User: The target is a PTS EIIB type-2 domain-containing protein from Bacillota.

Target sequence: MKRVIVACGTGMATSSMIAEKVRKVLDDNEVEYTLSQAQLSELDMYKEADLFVTAMRVEEDYGVPMVVGTPFLVGIGEAEAAEKIIDILKN

Starting nanobody, numbered sequentially along its chain: EVQLVESGGGLVKPGGSLRLSCAASGFTSRPDLLFWFRQAPGKEREFVSAIIEGVLTDRADSVKGRFTISRDNAKNSLYLQMNSLRAEDTAVYYCVTVAFRGGTFYVYWGQGTLVTVSS

Predicted complex (target, then binder):
Amino acid sequence: MKRVIVACGTGMATSSMIAEKVRKVLDDNEVEYTLSQAQLSELDMYKEADLFVTAMRVEEDYGVPMVVGTPFLVGIGEAEAAEKIIDILKN
Amino acid sequence: EVQLVESGGGLVKPGGSLRLSCAASGFTSRPDLLFWFRQAPGKEREFVSAIIEGVLTDRADSVKGRFTISRDNAKNSLYLQMNSLRAEDTAVYYCVTVAFRGGTFYVYWGQGTLVTVSS
Repeated sequence: MKRVIVACGTGMATSSMIAEKVRKVLDDNEVEYTLSQAQLSELDMYKEADLFVTAMRVEEDYGVPMVVGTPFLVGIGEAEAAEKIIDILKN
Repeated sequence: EVQLVESGGGLVKPGGSLRLSCAASGFTSRPDLLFWFRQAPGKEREFVSAIIEGVLTDRADSVKGRFTISRDNAKNSLYLQMNSLRAEDTAVYYCVTVAFRGGTFYVYWGQGTLVTVSS
């Protein structure tokens, strides 16, 4: 069971869009997961997660792999972002 | 209806500066997500910079410290200040936004403005 956190600044619509795209990627690759949406300020609370997908680059290192979710918002580079996600979570 | 129009591109020598503008029209509410992307000859479009919810900003590592994104809500305009320009910054620059309309997210792209950095 992989624990995925999708995080954005203050925009709920933004993180929901990223979360929908990430859910589809995980479902299509038959990954068992939980997915929660959080604010960037809350990431300290999720250090046991397997992956953060963020709406913007975060400089702080939480010990959790991160993927920037901008490709899912704009439709450019989605396949590459999906590959990174699966590579991190695979096995 | 919704339109994004970029301007301010041109020819500049390495080390020079340009300021790109993007005029937005036709939106029913202020866009929360505004981006600059670019496409160099023979390459795919790539992320340059973002301003999210009017306050949070991000940028690609390759432009960090040199490019600054900003917006003017009164003029409904987005800006990209480009300093210390390099040959590898040569590209068509695009203004991009995402808007929520009728329960659906739409991605809008401008037509682009060309920036050429050449010695």

All structures and binding outcomes here are computed, not measured, and may be mistaken.

The first trial changes the binder's threonine 57 to tyrosine and aspartate 58 to lysine, both in CDR2. Thr57 grazes target Met56, while Asp58 rests against target Met56 and Arg57 and hydrogen-bonds to the latter's backbone. Does binding go down?

Advisor: Yes, predicted binding goes down, so the start remains the running best. The variant has no reliable pose, but lysine near target Arg57 could cause charge repulsion.

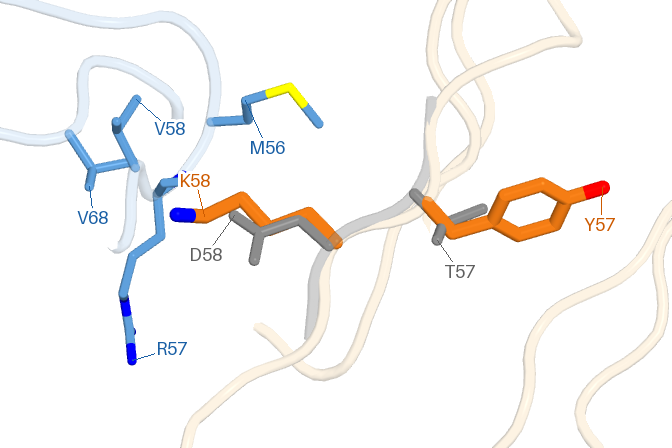
Aspartate 58 to lysine and threonine 57 to tyrosine, overlaid on the earlier pose near target Met56 and Arg57, with old side chains gray, new ones orange and target residues blue. Each close-up shows one of several predicted models, with close polar atoms joined by dashes; the description keeps to bonds found in a majority of the models.

User: Next come threonine 57 to alanine and aspartate 58 to serine, beside target Met56, plus phenylalanine 105 to proline in CDR3, where the ring touches target Met17. Is this predicted to be the better binder?

Advisor: No, it is predicted worse, and its placement is uncertain. Shorter side chains may give up contact and proline may distort the loop, but the effects cannot be separated.

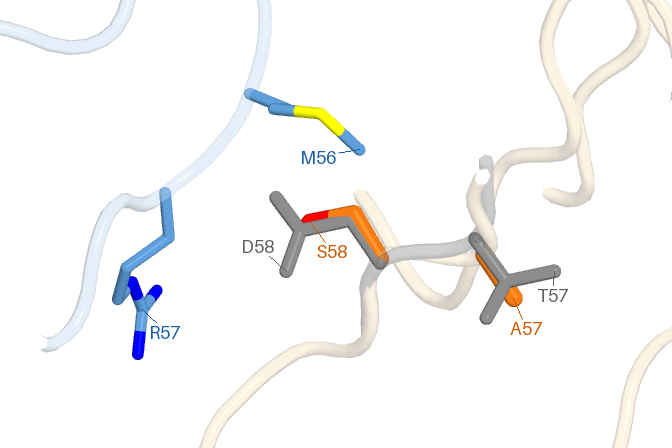
Aspartate 58 to serine and threonine 57 to alanine, overlaid on the earlier pose near target Met56 and Arg57.

User: Were the binder to carry only phenylalanine 105 to arginine, replacing that ring on target Met17, how would it fare?

Advisor: Likely better, and this becomes the running best. Arg105 hydrogen-bonds to the backbone of target Phe72 and Leu73 and forms a salt bridge with target Glu78. Reaching these polar partners apparently outweighs the nearby positive charge of target Lys21.

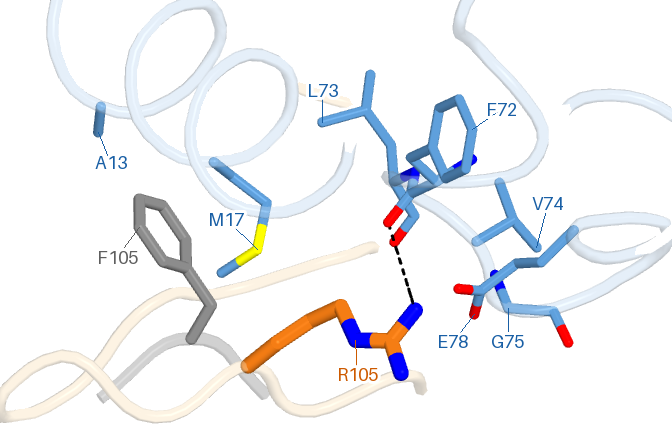
Phenylalanine 105 to arginine, with target Met17, Phe72, Leu73 and Glu78.

User: Binder Glu53, in CDR2, hydrogen-bonds to the target's loop backbone at Gly9, Thr10 and Gly11. Binder Phe100, in CDR3, lies against target Ala13 and Met17. Is complex formation favoured by glutamate 53 to aspartate with phenylalanine 100 to leucine?

Advisor: It is predicted to be favoured, and both changes carry forward. Asp53 bonds to the backbone of target Gly9 and Gly11 and also to target Thr14, while Leu100 keeps the ring's partners. The smaller side chains may fit more comfortably, though neither earns the credit alone.

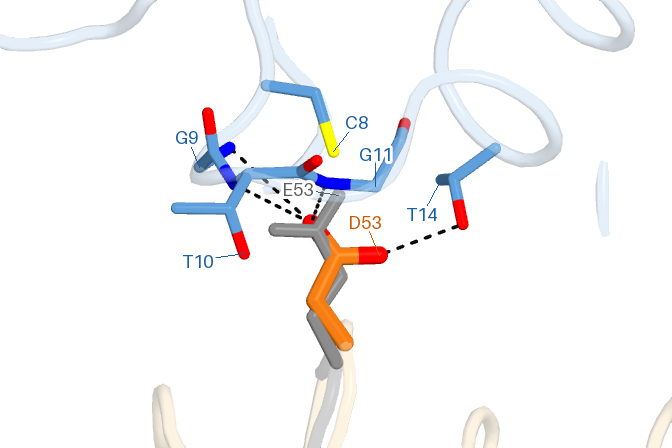
Glutamate 53 to aspartate, with target Gly9, Thr10, Gly11 and Thr14.

User: Binder Arg30, in CDR1, has no lasting contact with the target. Is arginine 30 to leucine an upgrade?

Advisor: No, more of a predicted sidegrade, so the running best stands. Leucine does not engage the target either, which probably explains the tie.

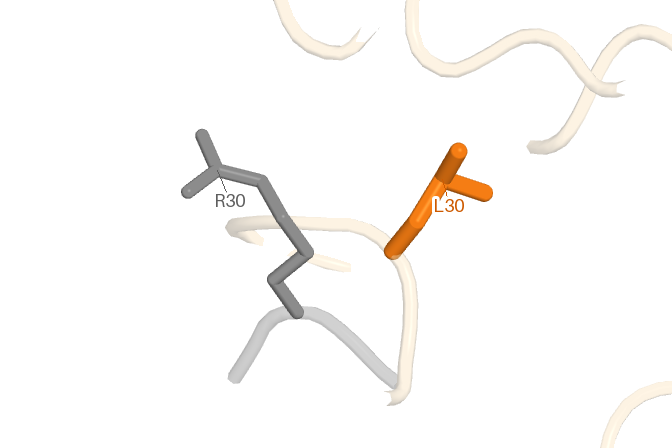
Arginine 30 to leucine, with no target residue close enough to show.

User: Consider aspartate 58 to tyrosine, valine 98 to threonine and glycine 103 to serine. Asp58 holds target Met56 and Arg57. In CDR3, Val98 touches target Val74, and Gly103 skims target Met17 and Glu20. Does binding drop?

Advisor: Yes, predicted binding drops sharply, and no dependable pose emerges. Tyrosine may sacrifice the aspartate's hydrogen bond, and threonine brings polarity to a hydrophobic contact, but any of the changes could contribute.

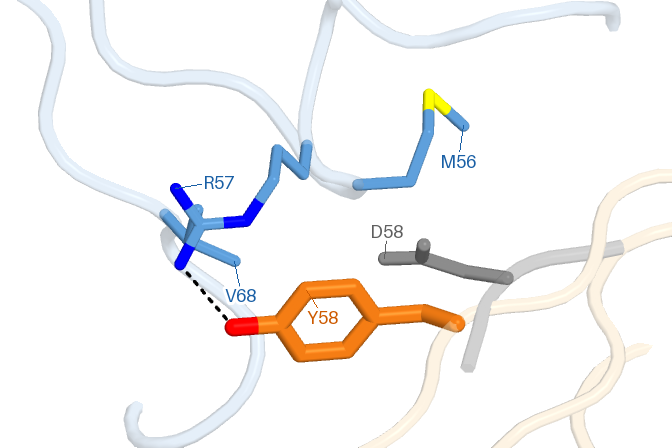
Aspartate 58 to tyrosine, with target Met56, Arg57 and Val68.

User: Binder Arg105 now touches target Met17 and Leu73, bonds to the target's Phe72 backbone and pairs with its Glu78. Is arginine 105 to tyrosine predicted to give a better binder?

Advisor: No, a worse one is predicted, so arginine stays. Tyrosine lies on target Ala13 and Met17 and bonds to the Ala13 backbone. That seems a poor exchange for arginine's links to the target around Phe72 and Glu78.

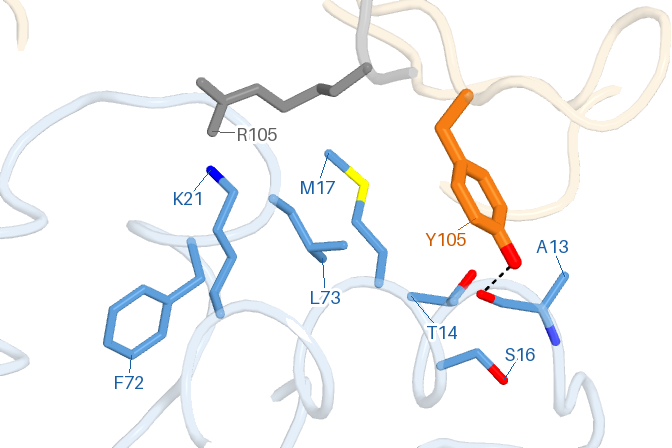
Arginine 105 to tyrosine, with target Ala13, Met17, Phe72 and Leu73.

User: Were the binder to carry leucine 100 to glutamine, where leucine covers target Ala13 and Met17, how would it fare?

Advisor: Likely worse than the running best. Glutamine makes no persistent contact, and the hydrogen bonds from binder Asp53 to target Thr14 and binder Arg105 to target Phe72 disappear. A polar amide probably suits this hydrophobic helix face poorly.

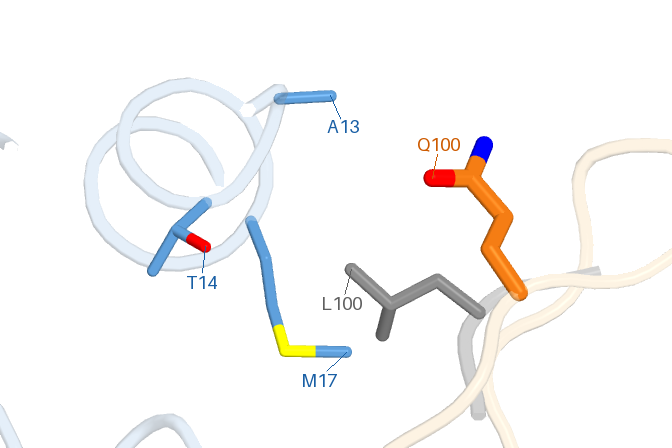
Leucine 100 to glutamine, with target Ala13, Thr14 and Met17.

User: Binder Ala99, in CDR3, has no regular partner on the target. Is complex formation favoured or disfavoured by alanine 99 to aspartate?

Advisor: Favoured in the prediction, so Asp99 joins the running best. It has no regular partner either, although binder Val98 gains contact with target Leu73. The loop may settle differently, but direct contacts do not explain the gain.

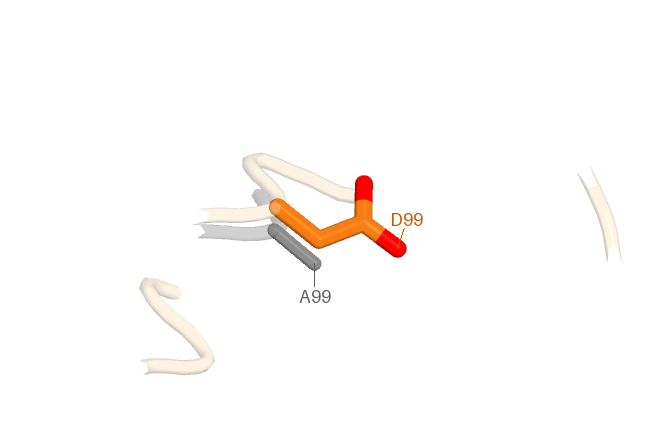
Alanine 99 to aspartate, with no target residue near enough to draw.

User: Binder Thr104, in CDR3, only brushes target Met17. Is threonine 104 to glycine an upgrade?

Advisor: No, it is modelled as a sidegrade, leaving the running best unchanged. Glycine brushes the same residue, suggesting that the threonine side chain adds little.

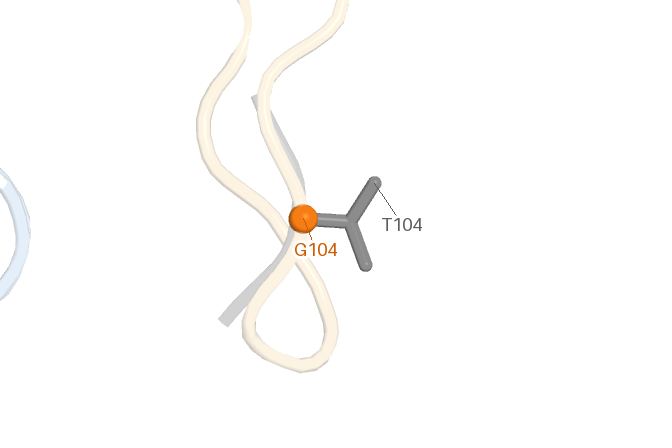
Threonine 104 to glycine, with no target residue within drawing range.

User: Now take aspartate 53 to tyrosine, glycine 103 to valine and arginine 105 to leucine. Asp53 bonds to target Gly11 and Thr14, Gly103 skims target Met17 and Glu20, and Arg105 reaches target Met17, Phe72, Leu73 and Glu78. Does binding go down?

Advisor: Yes, it is predicted to fall a long way, with no trustworthy pose. Replacing both charged residues probably removes their hydrogen bonds, and valine may strain the loop, but their shares are unknown.

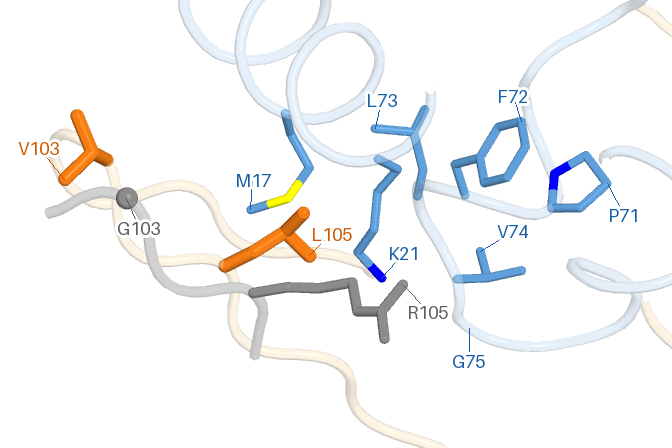
Arginine 105 to leucine and glycine 103 to valine, with target Met17, Lys21, Phe72 and Leu73.

User: Binder Leu100 currently sits against target Ala13, Thr14 and Met17. Is the leucine 100 to valine variant predicted to be the better binder?

Advisor: No, it is predicted far worse. Valine touches target Ala13 and Met17 but no longer Thr14. Its shorter, beta-branched shape may fill the site poorly, though this modest contact loss hardly explains so large a drop.

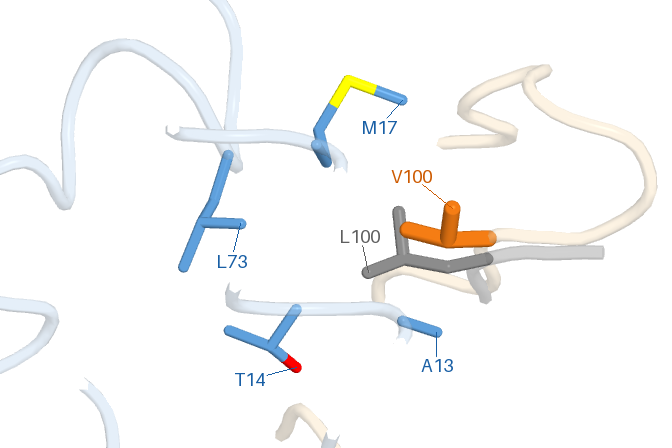
Leucine 100 to valine, with target Ala13, Thr14, Met17 and Leu73.

User: Suppose the binder carries arginine 30 to leucine, leucine 33 to asparagine and threonine 104 to glycine. Arg30 lacks a steady partner, Leu33 in CDR1 touches target Leu73, and Thr104 brushes target Met17. How would it fare?

Advisor: Likely better, and all three enter the running best. Asn33 hydrogen-bonds to target Thr14. Binder Ile52 gains contact with target Thr70, and binder Asp53 with target Gly9 and Thr14, while some packing on target Leu73 and Val74 goes. The other two changes are roughly neutral separately, which points toward the asparagine's bond, although no trial isolates it.

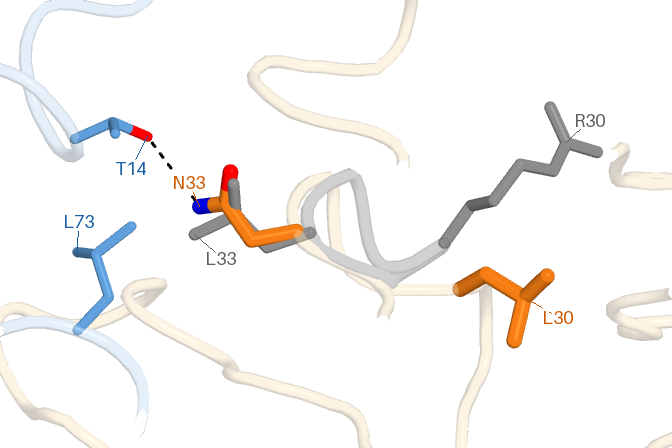
Leucine 33 to asparagine and arginine 30 to leucine, with target Thr14 and Leu73.

User: Binder Asn33 bonds to target Thr14, Leu56 in CDR2 touches target Met56, and Val96 in CDR3 grazes target Val74. Is complex formation favoured by asparagine 33 to tyrosine, leucine 56 to valine and valine 96 to threonine?

Advisor: It is predicted to be strongly disfavoured. Tyr33 keeps the bond and presses against target Thr14 and Leu73, and the other two keep their partners. However, binder Asp53 and Leu100 lose their packing against target Thr14, so the ring may be crowding them out. The accompanying changes could also matter.

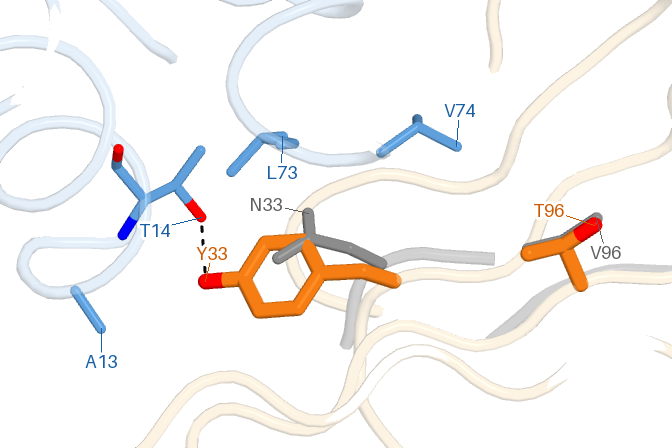
Asparagine 33 to tyrosine and valine 96 to threonine, with target Thr14, Leu73 and Val74.

User: Binder Leu34, in CDR1, makes no sustained target contact. Is leucine 34 to asparagine an upgrade?

Advisor: No, a sidegrade is expected, and leucine stays. Asparagine also lacks a steady partner. Binder Asp58 gains a salt bridge with target Arg57, among other shifts, but these apparently bring no net benefit.

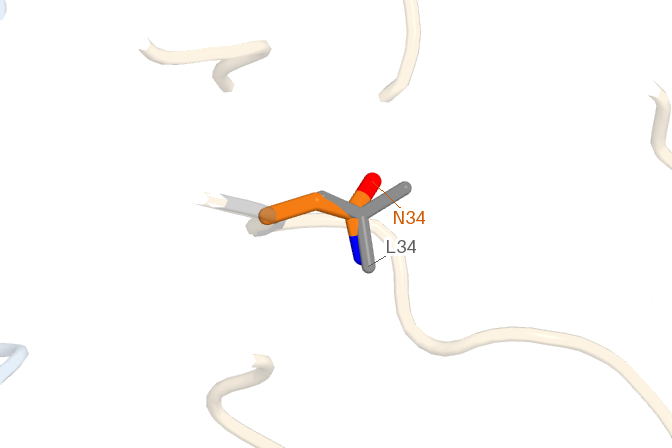
Leucine 34 to asparagine, with no target residue close enough to appear.

User: Binder Leu100 covers target Ala13, Thr14 and Met17, while binder Arg105 now touches target Met17 and bonds to the target's Leu73 backbone. After leucine 100 to tyrosine and arginine 105 to methionine, does binding decline?

Advisor: Yes, computed binding declines steeply. Tyr100 retains only target Met17, and Met105 touches target Met17 and Leu73 without the hydrogen bond. Both a poorly fitting ring and the lost bond may contribute.

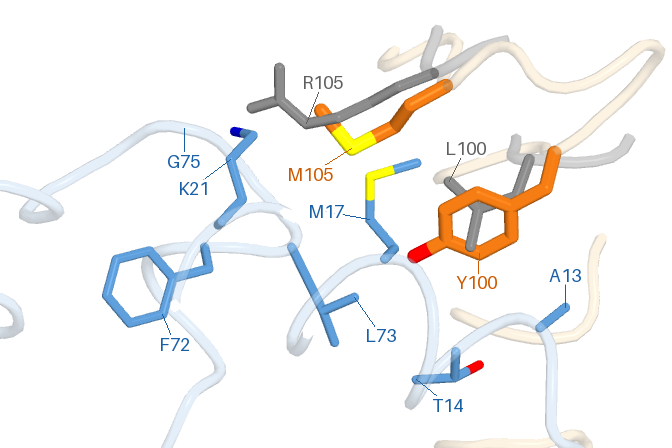
Arginine 105 to methionine and leucine 100 to tyrosine, with target Ala13, Thr14, Met17 and Leu73.

User: Is leucine 100 to tyrosine alone, on that same target patch, predicted to make the better binder?

Advisor: No, it is predicted far worse even with binder Arg105 intact. Tyrosine reaches target Ala13 and Met17 but misses Thr14, and binder Ile52 loses target Thr70. The bulky, hydroxyl-bearing ring may disturb how the binder sits.

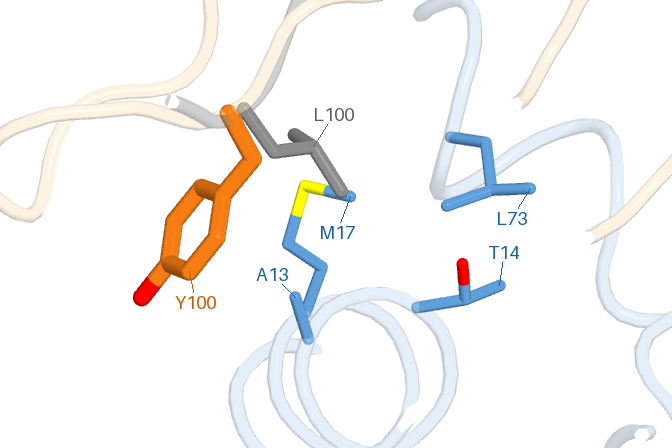
Leucine 100 to tyrosine, with target Ala13, Thr14, Met17 and Leu73.

User: Binder Ile52, in CDR2, touches target Thr70, Asp58 holds target Met56 and the Arg57 backbone, and Val98 meets target Leu73 and Val74. With isoleucine 52 to valine, aspartate 58 to glutamate and valine 98 to tyrosine, how would the binder fare?

Advisor: Likely far worse than the running best. The pose is too uncertain to assign contacts. Each change alters side-chain size at the interface, so poor fit is plausible even though glutamate preserves the charge.

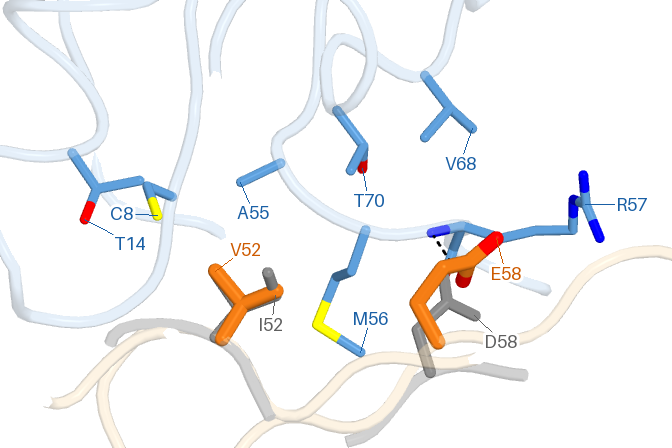
Aspartate 58 to glutamate and isoleucine 52 to valine, with target Met56, Arg57 and Thr70.

User: Which design comes out best overall, and what does this target want from a binder?

Advisor: The best design carries arginine 30 to leucine, leucine 33 to asparagine, glutamate 53 to aspartate, alanine 99 to aspartate, phenylalanine 100 to leucine, threonine 104 to glycine and phenylalanine 105 to arginine. It is predicted to bind far better than the start, with a confidently modelled interface.

Its sequence: EVQLVESGGGLVKPGGSLRLSCAASGFTSLPDNLFWFRQAPGKEREFVSAIIDGVLTDRADSVKGRFTISRDNAKNSLYLQMNSLRAEDTAVYYCVTVDLRGGGRYVYWGQGTLVTVSS

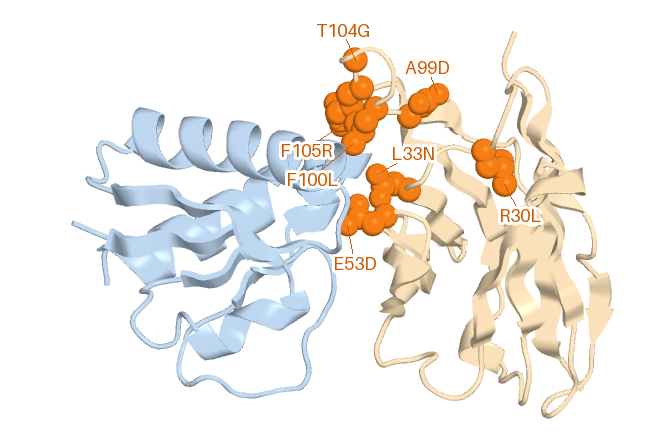
The whole final complex, with the target pale blue, the binder pale orange and side chains that differ from the start as orange spheres.

The predictions favour compact polar residues around target Thr14: binder Asn33 and Asp53 both hydrogen-bond to it, and Asp53 also reaches the backbone of target Gly9. In CDR3, they favour Leu100 against target Ala13, Thr14 and Met17, and Arg105 spanning from target Met17 to the backbone of target Leu73. That arginine's salt bridge to target Glu78 is absent from the final model, so its reach and hydrogen bonding may matter more. Binder Asp99 seems to help indirectly.

Around these, binder Phe35, Phe37, Ile52, Val98 and Trp109 supply hydrophobic cover for target Thr70, Leu73, Val74 and Ile76. Binder Leu56 and Asp58 meet target Met56, with Asp58 also bonding to the target's Arg57 backbone. Framework residues Asp61 and Lys64 pair with target Arg57 and Glu59, respectively.

The predictions argue against glutamine, valine or tyrosine at binder position 100, and against trading Arg105 for an aromatic or hydrophobic residue. They also suggest keeping binder Asp58, since every variant replacing it fares worse, though always alongside other changes.